# A minibinder at the surface of Pfl01_4965

The target was the UPF0250 protein Pfl01_4965 from Pseudomonas fluorescens.

Target sequence: MTDTEVKAPKIEFPQVDYPVKVISDTGVGNKDKIIDIVKKHARINDERVDERQSSNGKYTTIQLHIVATDQDQLYNINSELRATGFVHMVL

Starting binder sequence: SKLTVDKAFDRIVAAYKAGDEYKFVELFVKLNAILDGEGQFEEEEDFGLPYEALLGMIPEPSLKSARLDAKKAAQ

Modelled complex:
């Protein structure tokens, strides 16, 4: 058995333009709530916000770009977004 | 038929429940590409890539986040 293992690449911090992709329920005000939560933890590049509905309209996907400073920041963002009850996945 | 965000999400959760790590990672790569606007996939389309190649396409923080989300969805 080789001692070579392949793992997902680690990233080094800071990342000045790190994409955060959020899959949420479609709903009025959900985008603004997501942005407010992310802003509590990170600087957002406002001009780089994309919002799209899924093909059946059930979900809205939102892509934000942040300055990512460390792994704990990313986990805290994810945790708080999931606590909303309307966010299903953060990539 | 085309793999949509709706279908990819459901299938990622199902792969997590089944313990199918290869399919979980493959679907995550597909979903990421779809969200970036860079990919279109058929539902039955397999990459045919080794697991190591798929892992190389994903930053570790994104994969860790996806596992937590799938775990919550599977509860």
């Amino acid at each position: 058995m080789t001692d070579t293992e392949v793992k997902a690449p680690k990233i080094e911090f800071p990342q000045v333009d790190y994409p955060v992709k959020v899959i949420s329920d479609t709903g009025v005000g959900n985008k603004d709530k997501i942005i407010d939560i992310v802003k509590k933890h990170a600087r957002i590049n406002d001009e780089r916000v994309d919002e799209r509905q899924s093909s059946n309209g059930k979900y809205t996907t939102i892509q934000l770009h942040i300055v990512a400073t460390d792994q704990d920041q990313l986990y805290n963002i994810n945790s708080e977004l999931r606590a909303t009850g309307f966010v299903h996945m953060v990539l | 038929s085309k793999l949509t965000v709706d279908k990819a999400f459901d299938r990622i959760v199902a792969a997590y429940k089944a313990g199918d790590e290869y399919k979980f990672v493959e679907l995550f790569v597909k979903l990421n590409a779809i969200l970036d606007g860079e990919g279109q996939f058929e539902e039955e389309e397999d990459f045919g890539l080794p697991y190591e190649a798929l892992l190389g396409m994903i930053p570790e923080p994104s994969l860790k986040s996806a596992r937590l989300d799938a775990k919550k969805a599977a509860q």

All structures and outcomes described here were computed, and none was confirmed by experiment.

## The target's strands

Round 1 made two changes to the starting binder, F9→M in helix 1 and D69→F in helix 4. When they were modeled, the complex was greatly stabilized. Binder F9 had rested against target H88 and M89, whereas M9 kept M89 and reached I23 and Y59. Binder D69 had formed a salt bridge with target R82 and a hydrogen bond to the V90 backbone; F69 gave these up and covered H88 and M89. Broader nonpolar coverage of the strands may explain the gain, though neither change was tested alone. This variant became the parent sequence, the basis for further changes.

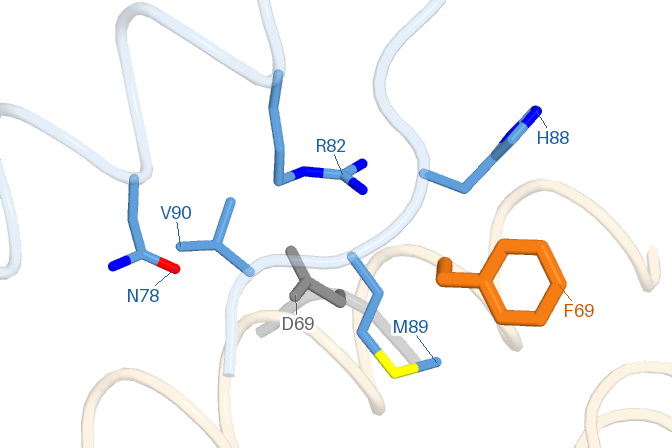
Binder D69→F near target N78, R82, H88, M89 and V90, with the old side chain gray, the new one orange and target residues blue. Throughout, dashed lines are the polar contacts of just the one model drawn; a bond that most other predictions lack is treated as absent in the text.

Round 2 introduced L35→Q in binder helix 2. The variant's affinity was estimated to be lower than that of the parent sequence. Leucine had lain against target I23, T61 and L91. Glutamine kept the latter two and hydrogen-bonded to T61, but lost I23. The new bond apparently did not repay the cost of placing an amide on a largely nonpolar patch, and L35 was retained.

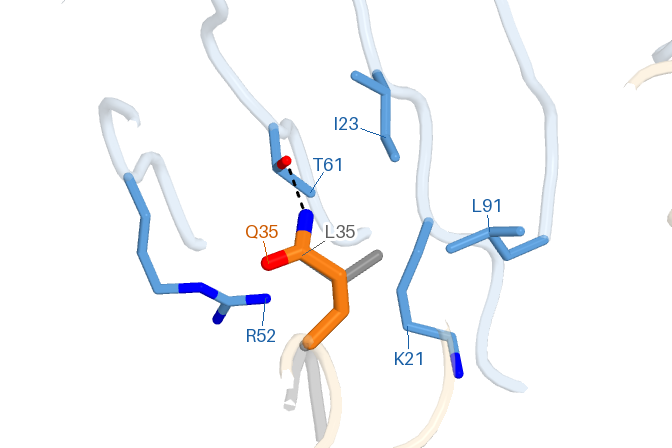
Binder L35→Q among target K21, I23, R52, T61 and L91.

Round 3 combined L31→A in binder helix 2 with G37→M in the following loop. All told, the variant was predicted to bind far more weakly, and it was dropped. Binder L31 had touched target I23 and M89, while G37 had no consistent partner. The variant could not be placed reliably on the target, so its contacts were unknown. Alanine may have left a hydrophobic gap, or the loop may have needed glycine's flexibility.

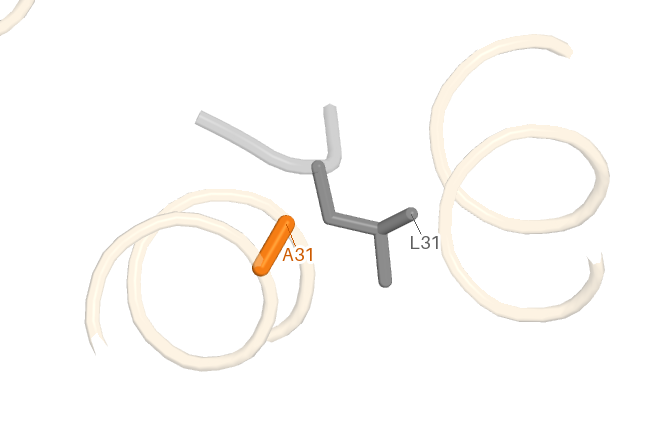
Binder L31→A, with the old binder laid onto the new pose and no target residue close enough to draw.

## Helix 4 and the polar contacts

Round 4 made the change E60→D at the start of binder helix 4. The modeled complex was destabilized. Glutamate had only grazed target A8, Q71 and Y75, whereas the shorter aspartate met I11 and hydrogen-bonded to Y18. The binder also shifted, separating its L31 from target I23 and M89 and breaking the hydrogen bond from its N32 to target K21. Those distant losses plausibly outweighed the local gain, and E60 stayed.

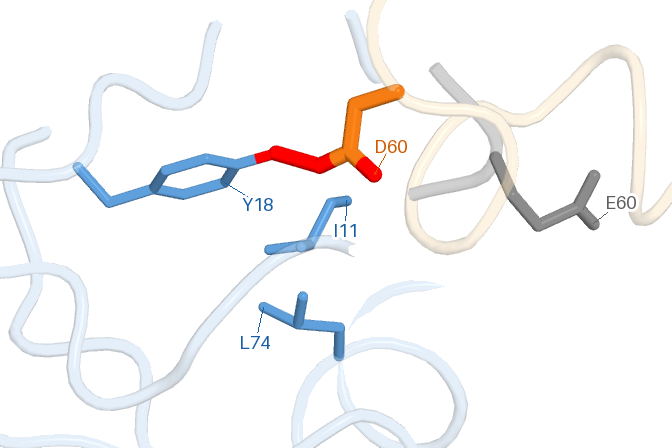
Binder E60→D near target I11, Y18 and L74, with the old binder laid onto the new pose.

Round 5 tested K64→Q, one turn along the same helix. Estimated affinity was slightly higher than that of the parent sequence. Both side chains leaned on target Y75, so the contacts did not explain the difference. Removing a positive charge in the neighborhood of target R82 may have helped a little. Q64 was carried forward.

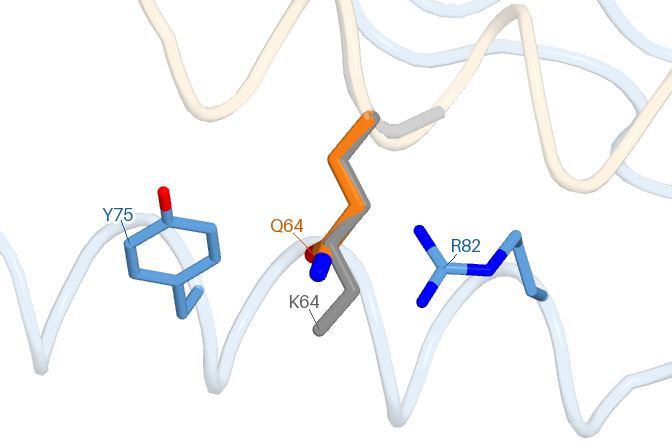
Binder K64→Q beside target Y75 and R82.

Round 6 paired D36→Q in binder helix 2 with A66→W in helix 4. Taken together, the changes were predicted to weaken binding greatly, and neither was kept. Binder D36 had formed a salt bridge with target K21, and the small A66 had sat against target M89. No dependable arrangement emerged for the new complex. Loss of the charge pair, crowding by tryptophan, or both could have been responsible.

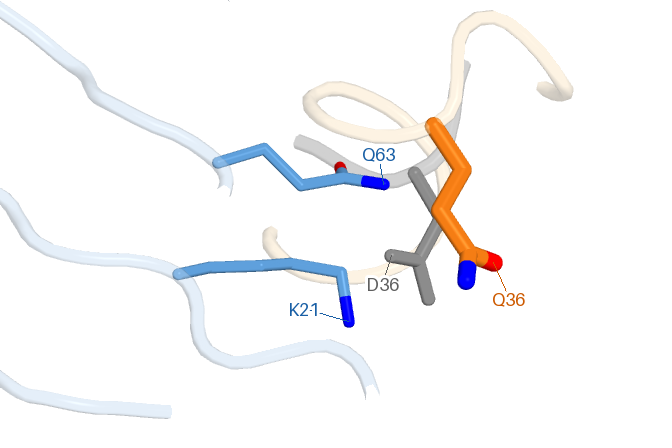
Binder D36→Q near target K21 and Q63.

Round 7 placed L68→E in binder helix 4. When it was modeled, the complex was essentially unaffected. Leucine had lain alongside target R82, and glutamate preserved that contact while adding a salt bridge. Exposed charge pairs often yield little because both partners are already well solvated by water, which may have been the case here. The parent sequence kept L68.

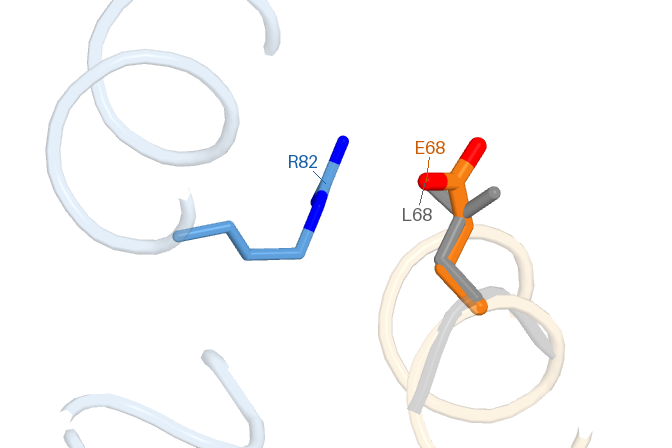
Binder L68→E beside target R82.

## Around the target's C-terminal strand

Round 8 introduced S62→V in binder helix 4. The variant's affinity was estimated to fall below that of the parent sequence, so S62 remained. Serine and valine both touched target L91. The backbone hydrogen bond from binder L35 to target R52 disappeared, but it had also done so without penalty in round 7. The contacts thus gave no clear cause, although a nonpolar, β-branched side chain may have suited this helical site poorly.

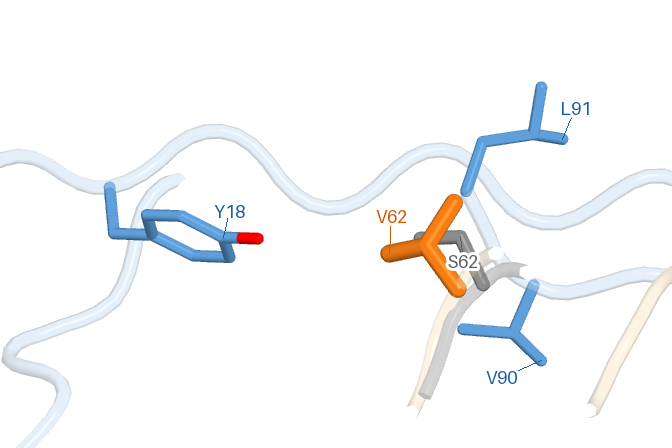
Binder S62→V near target Y18, V90 and L91.

Round 9 combined L31→F in binder helix 2 with L68→E. Overall, the variant was expected to bind more weakly, and it was set aside. Binder E68 again paired with target R82, and since that change had been neutral alone, suspicion fell on F31. The ring kept leucine's contacts with target I23 and M89 and added L91, but binder F28 lost target M89 and binder N32 lost target L91. The larger side chain seemed to gain its place at its neighbors' expense.

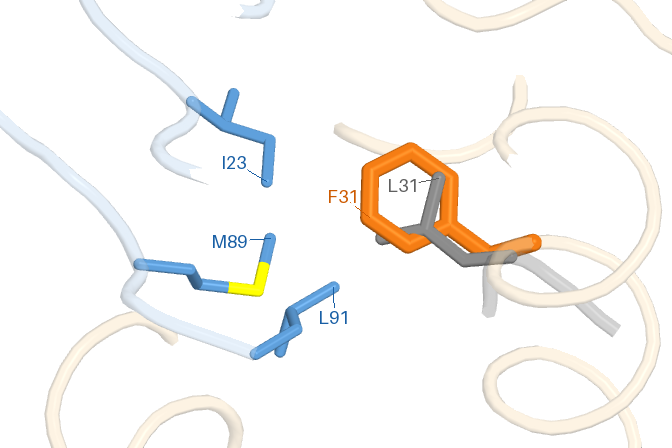
Binder L31→F against target I23, M89 and L91.

Round 10 joined S65→W to L68→E, both in binder helix 4. When the pair was modeled, the complex was strongly destabilized. Binder S65 had hydrogen-bonded to target N78 and the V90 backbone. Tryptophan spread across target L74, Y75, N78 and V90 but made neither bond, while E68 formed its usual salt bridge. Given round 7, W65 was the likely cause, probably because it put bulk where a small hydroxyl had satisfied polar groups. Neither change was kept.

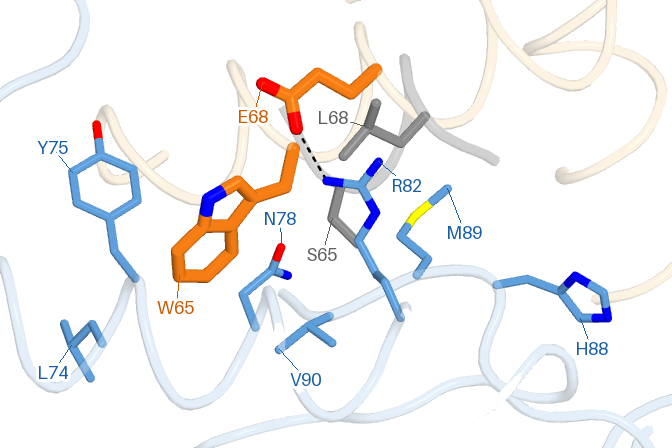
Binder S65→W and L68→E among target L74, Y75, N78, R82 and V90.

Round 11 made the change F28→V in binder helix 2. Affinity was estimated to be higher than that of the parent sequence. Phenylalanine had pressed against target M89 and L91, whereas valine only brushed L91. Elsewhere, binder L35 lost target L91, and the backbone of binder L68 gained a hydrogen bond to target R82. Reduced contact did not itself explain the gain, but removing the ring may have let the helices settle more comfortably around the strand. V28 entered the parent sequence.

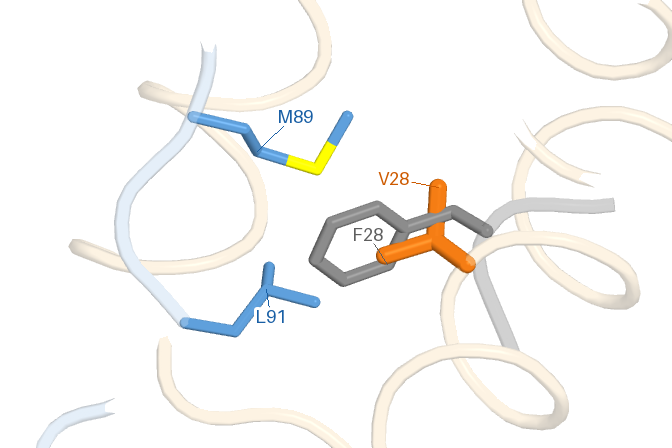
Binder F28→V beside target M89 and L91.

Round 12 returned to binder helix 4 with S62→N. On balance, the variant was predicted to bind about as strongly as the parent sequence, and it was not adopted. Asparagine touched target L91 just as serine had. Farther away, binder E52 gained a salt bridge to target K7, while the backbone bonds to target R52 and R82 were lost. Set beside round 8, this suggested that the position accepted a compact polar residue more readily than valine.

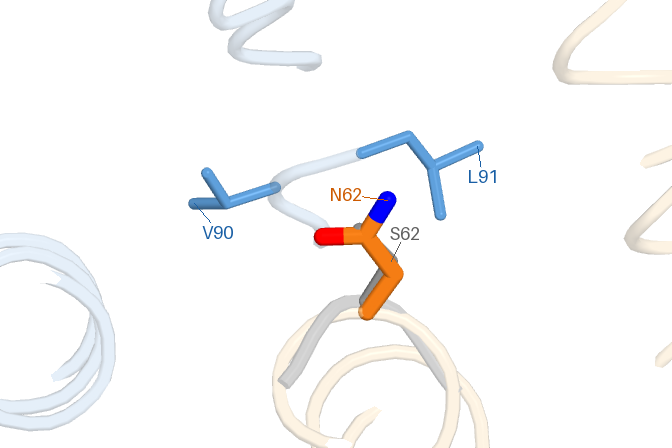
Binder S62→N beside target V90 and L91.

## The target's N-terminal loop and the R82 edge

Round 13 combined P59→S, in the binder loop before helix 4, with F69→Y. The modeled complex was about as stable as before. Tyrosine preserved phenylalanine's contacts with target H88 and M89, as a similar ring might. Proline had rested on target I11, which serine only skimmed, but the backbone of binder residues 55 to 57 gained hydrogen bonds to target K7 and K10. These effects may have offset one another, and the parent sequence stood.

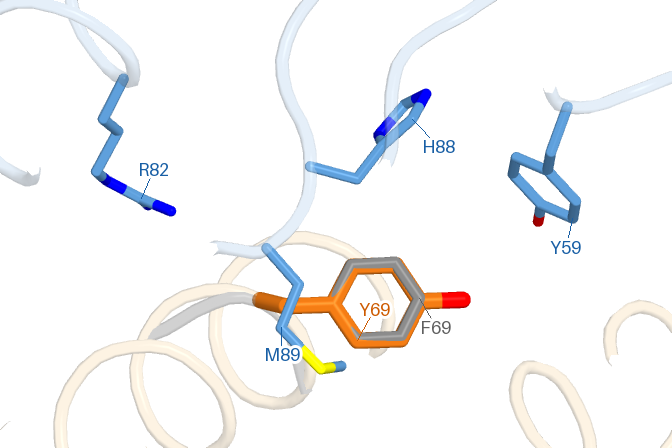
Binder F69→Y near target Y59, R82, H88 and M89.

Round 14 tested L68→Y in binder helix 4. Its estimated affinity was close to that of the parent sequence, which kept leucine. Tyrosine still lay against target R82, although the backbone hydrogen bond to that residue was lost. With aliphatic, acidic and aromatic residues faring alike here, the site appeared to be undemanding about side-chain chemistry.

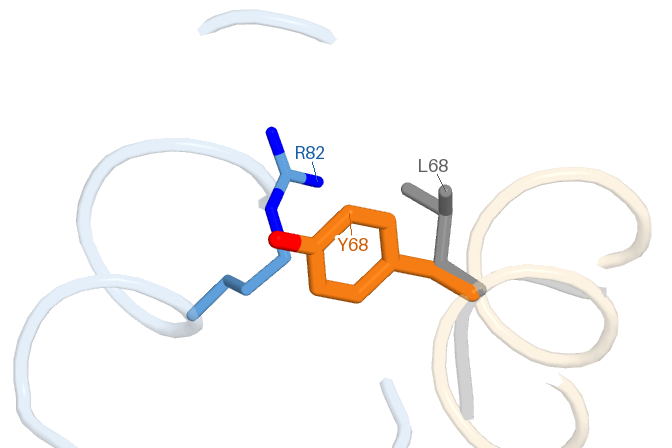
Binder L68→Y beside target R82.

Round 15 paired A66→V with F69→Q, both in binder helix 4. All told, predicted binding was little different, and neither change was adopted. Valine lost alanine's contact with target M89. Glutamine left target H88 and M89 for N78, R82 and V90, hydrogen-bonding to R82 and the V90 backbone. The binder shifted, pulling its L31 away from the strands while its D10 gained a salt bridge with target K58. New polar contacts seemed to compensate for lost hydrophobic ones.

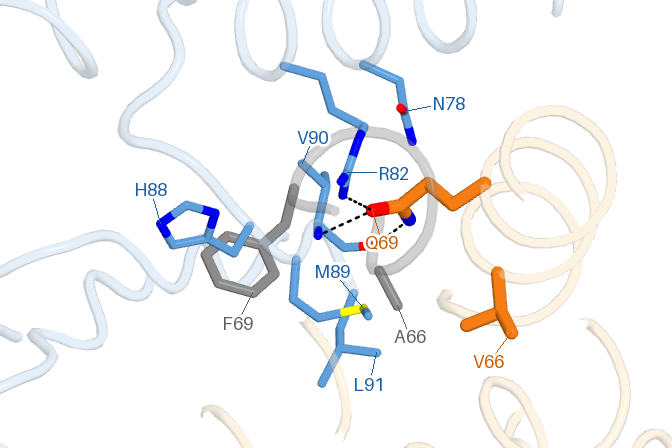
Binder F69→Q and A66→V near target N78, R82 and H88 to L91, with the old binder laid onto the new pose.

Round 16 combined E52→R in binder helix 3 with L68→Y. When these were modeled, the stability of the complex hardly moved, and the parent sequence was retained. Arginine touched target V6 as glutamate had, and tyrosine again lay against target R82. Since L68→Y had been neutral alone, the charge at binder position 52 probably mattered little.

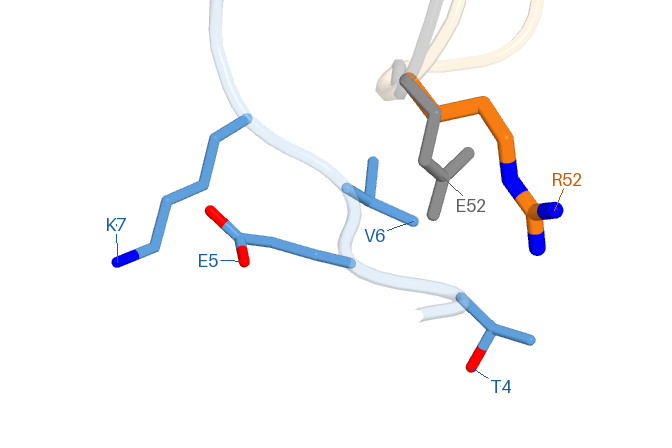
Binder E52→R near target T4, E5, V6 and K7.

## The interface as a whole

The best design was the parent sequence established in round 11, carrying F9→M, F28→V, K64→Q and D69→F. It was predicted to bind far better than the starting binder, and its interface was modeled with confidence.

Final binder sequence: SKLTVDKAMDRIVAAYKAGDEYKFVELVVKLNAILDGEGQFEEEEDFGLPYEALLGMIPEPSLQSARLFAKKAAQ

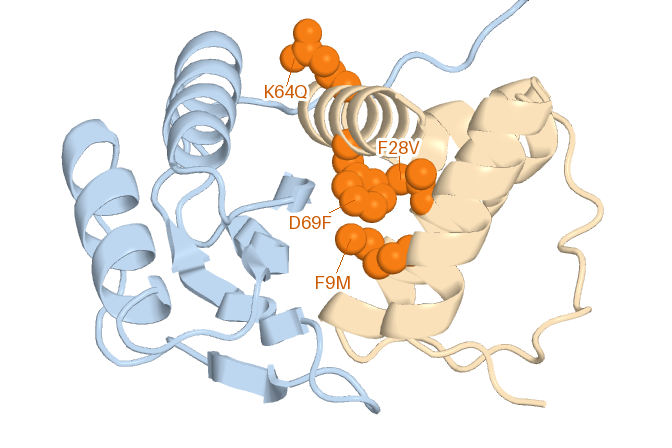
The final complex, with the target pale blue, the binder pale orange and side chains that differ from the start as orange spheres.

The predictions favored a binder that covered the target's strands, especially I23, M89 and L91, with hydrophobic side chains of fitting size: leucine at binder positions 31 and 35, and valine in preference to phenylalanine at 28. Methionine at 9 and phenylalanine at 69 were favored as a pair, although tyrosine or glutamine at 69 was tolerated alongside other changes. Around this patch, the preferred design kept binder S65 bonded to target N78 and the V90 backbone, and binder D36 paired with target K21. It also had glutamate at 60, a compact polar residue at 62 and, by a slight margin, glutamine at 64. Binder positions 52 and 68 were permissive.

The predictions argued against glutamine at binder position 35, aspartate at 60, valine at 62, and probably large rings at 31 and 65. They also strongly disfavored L31→A with G37→M, and D36→Q with A66→W. An added hydrogen bond or salt bridge did not by itself improve predicted binding; what seemed to matter was how well the whole binder still fitted around it.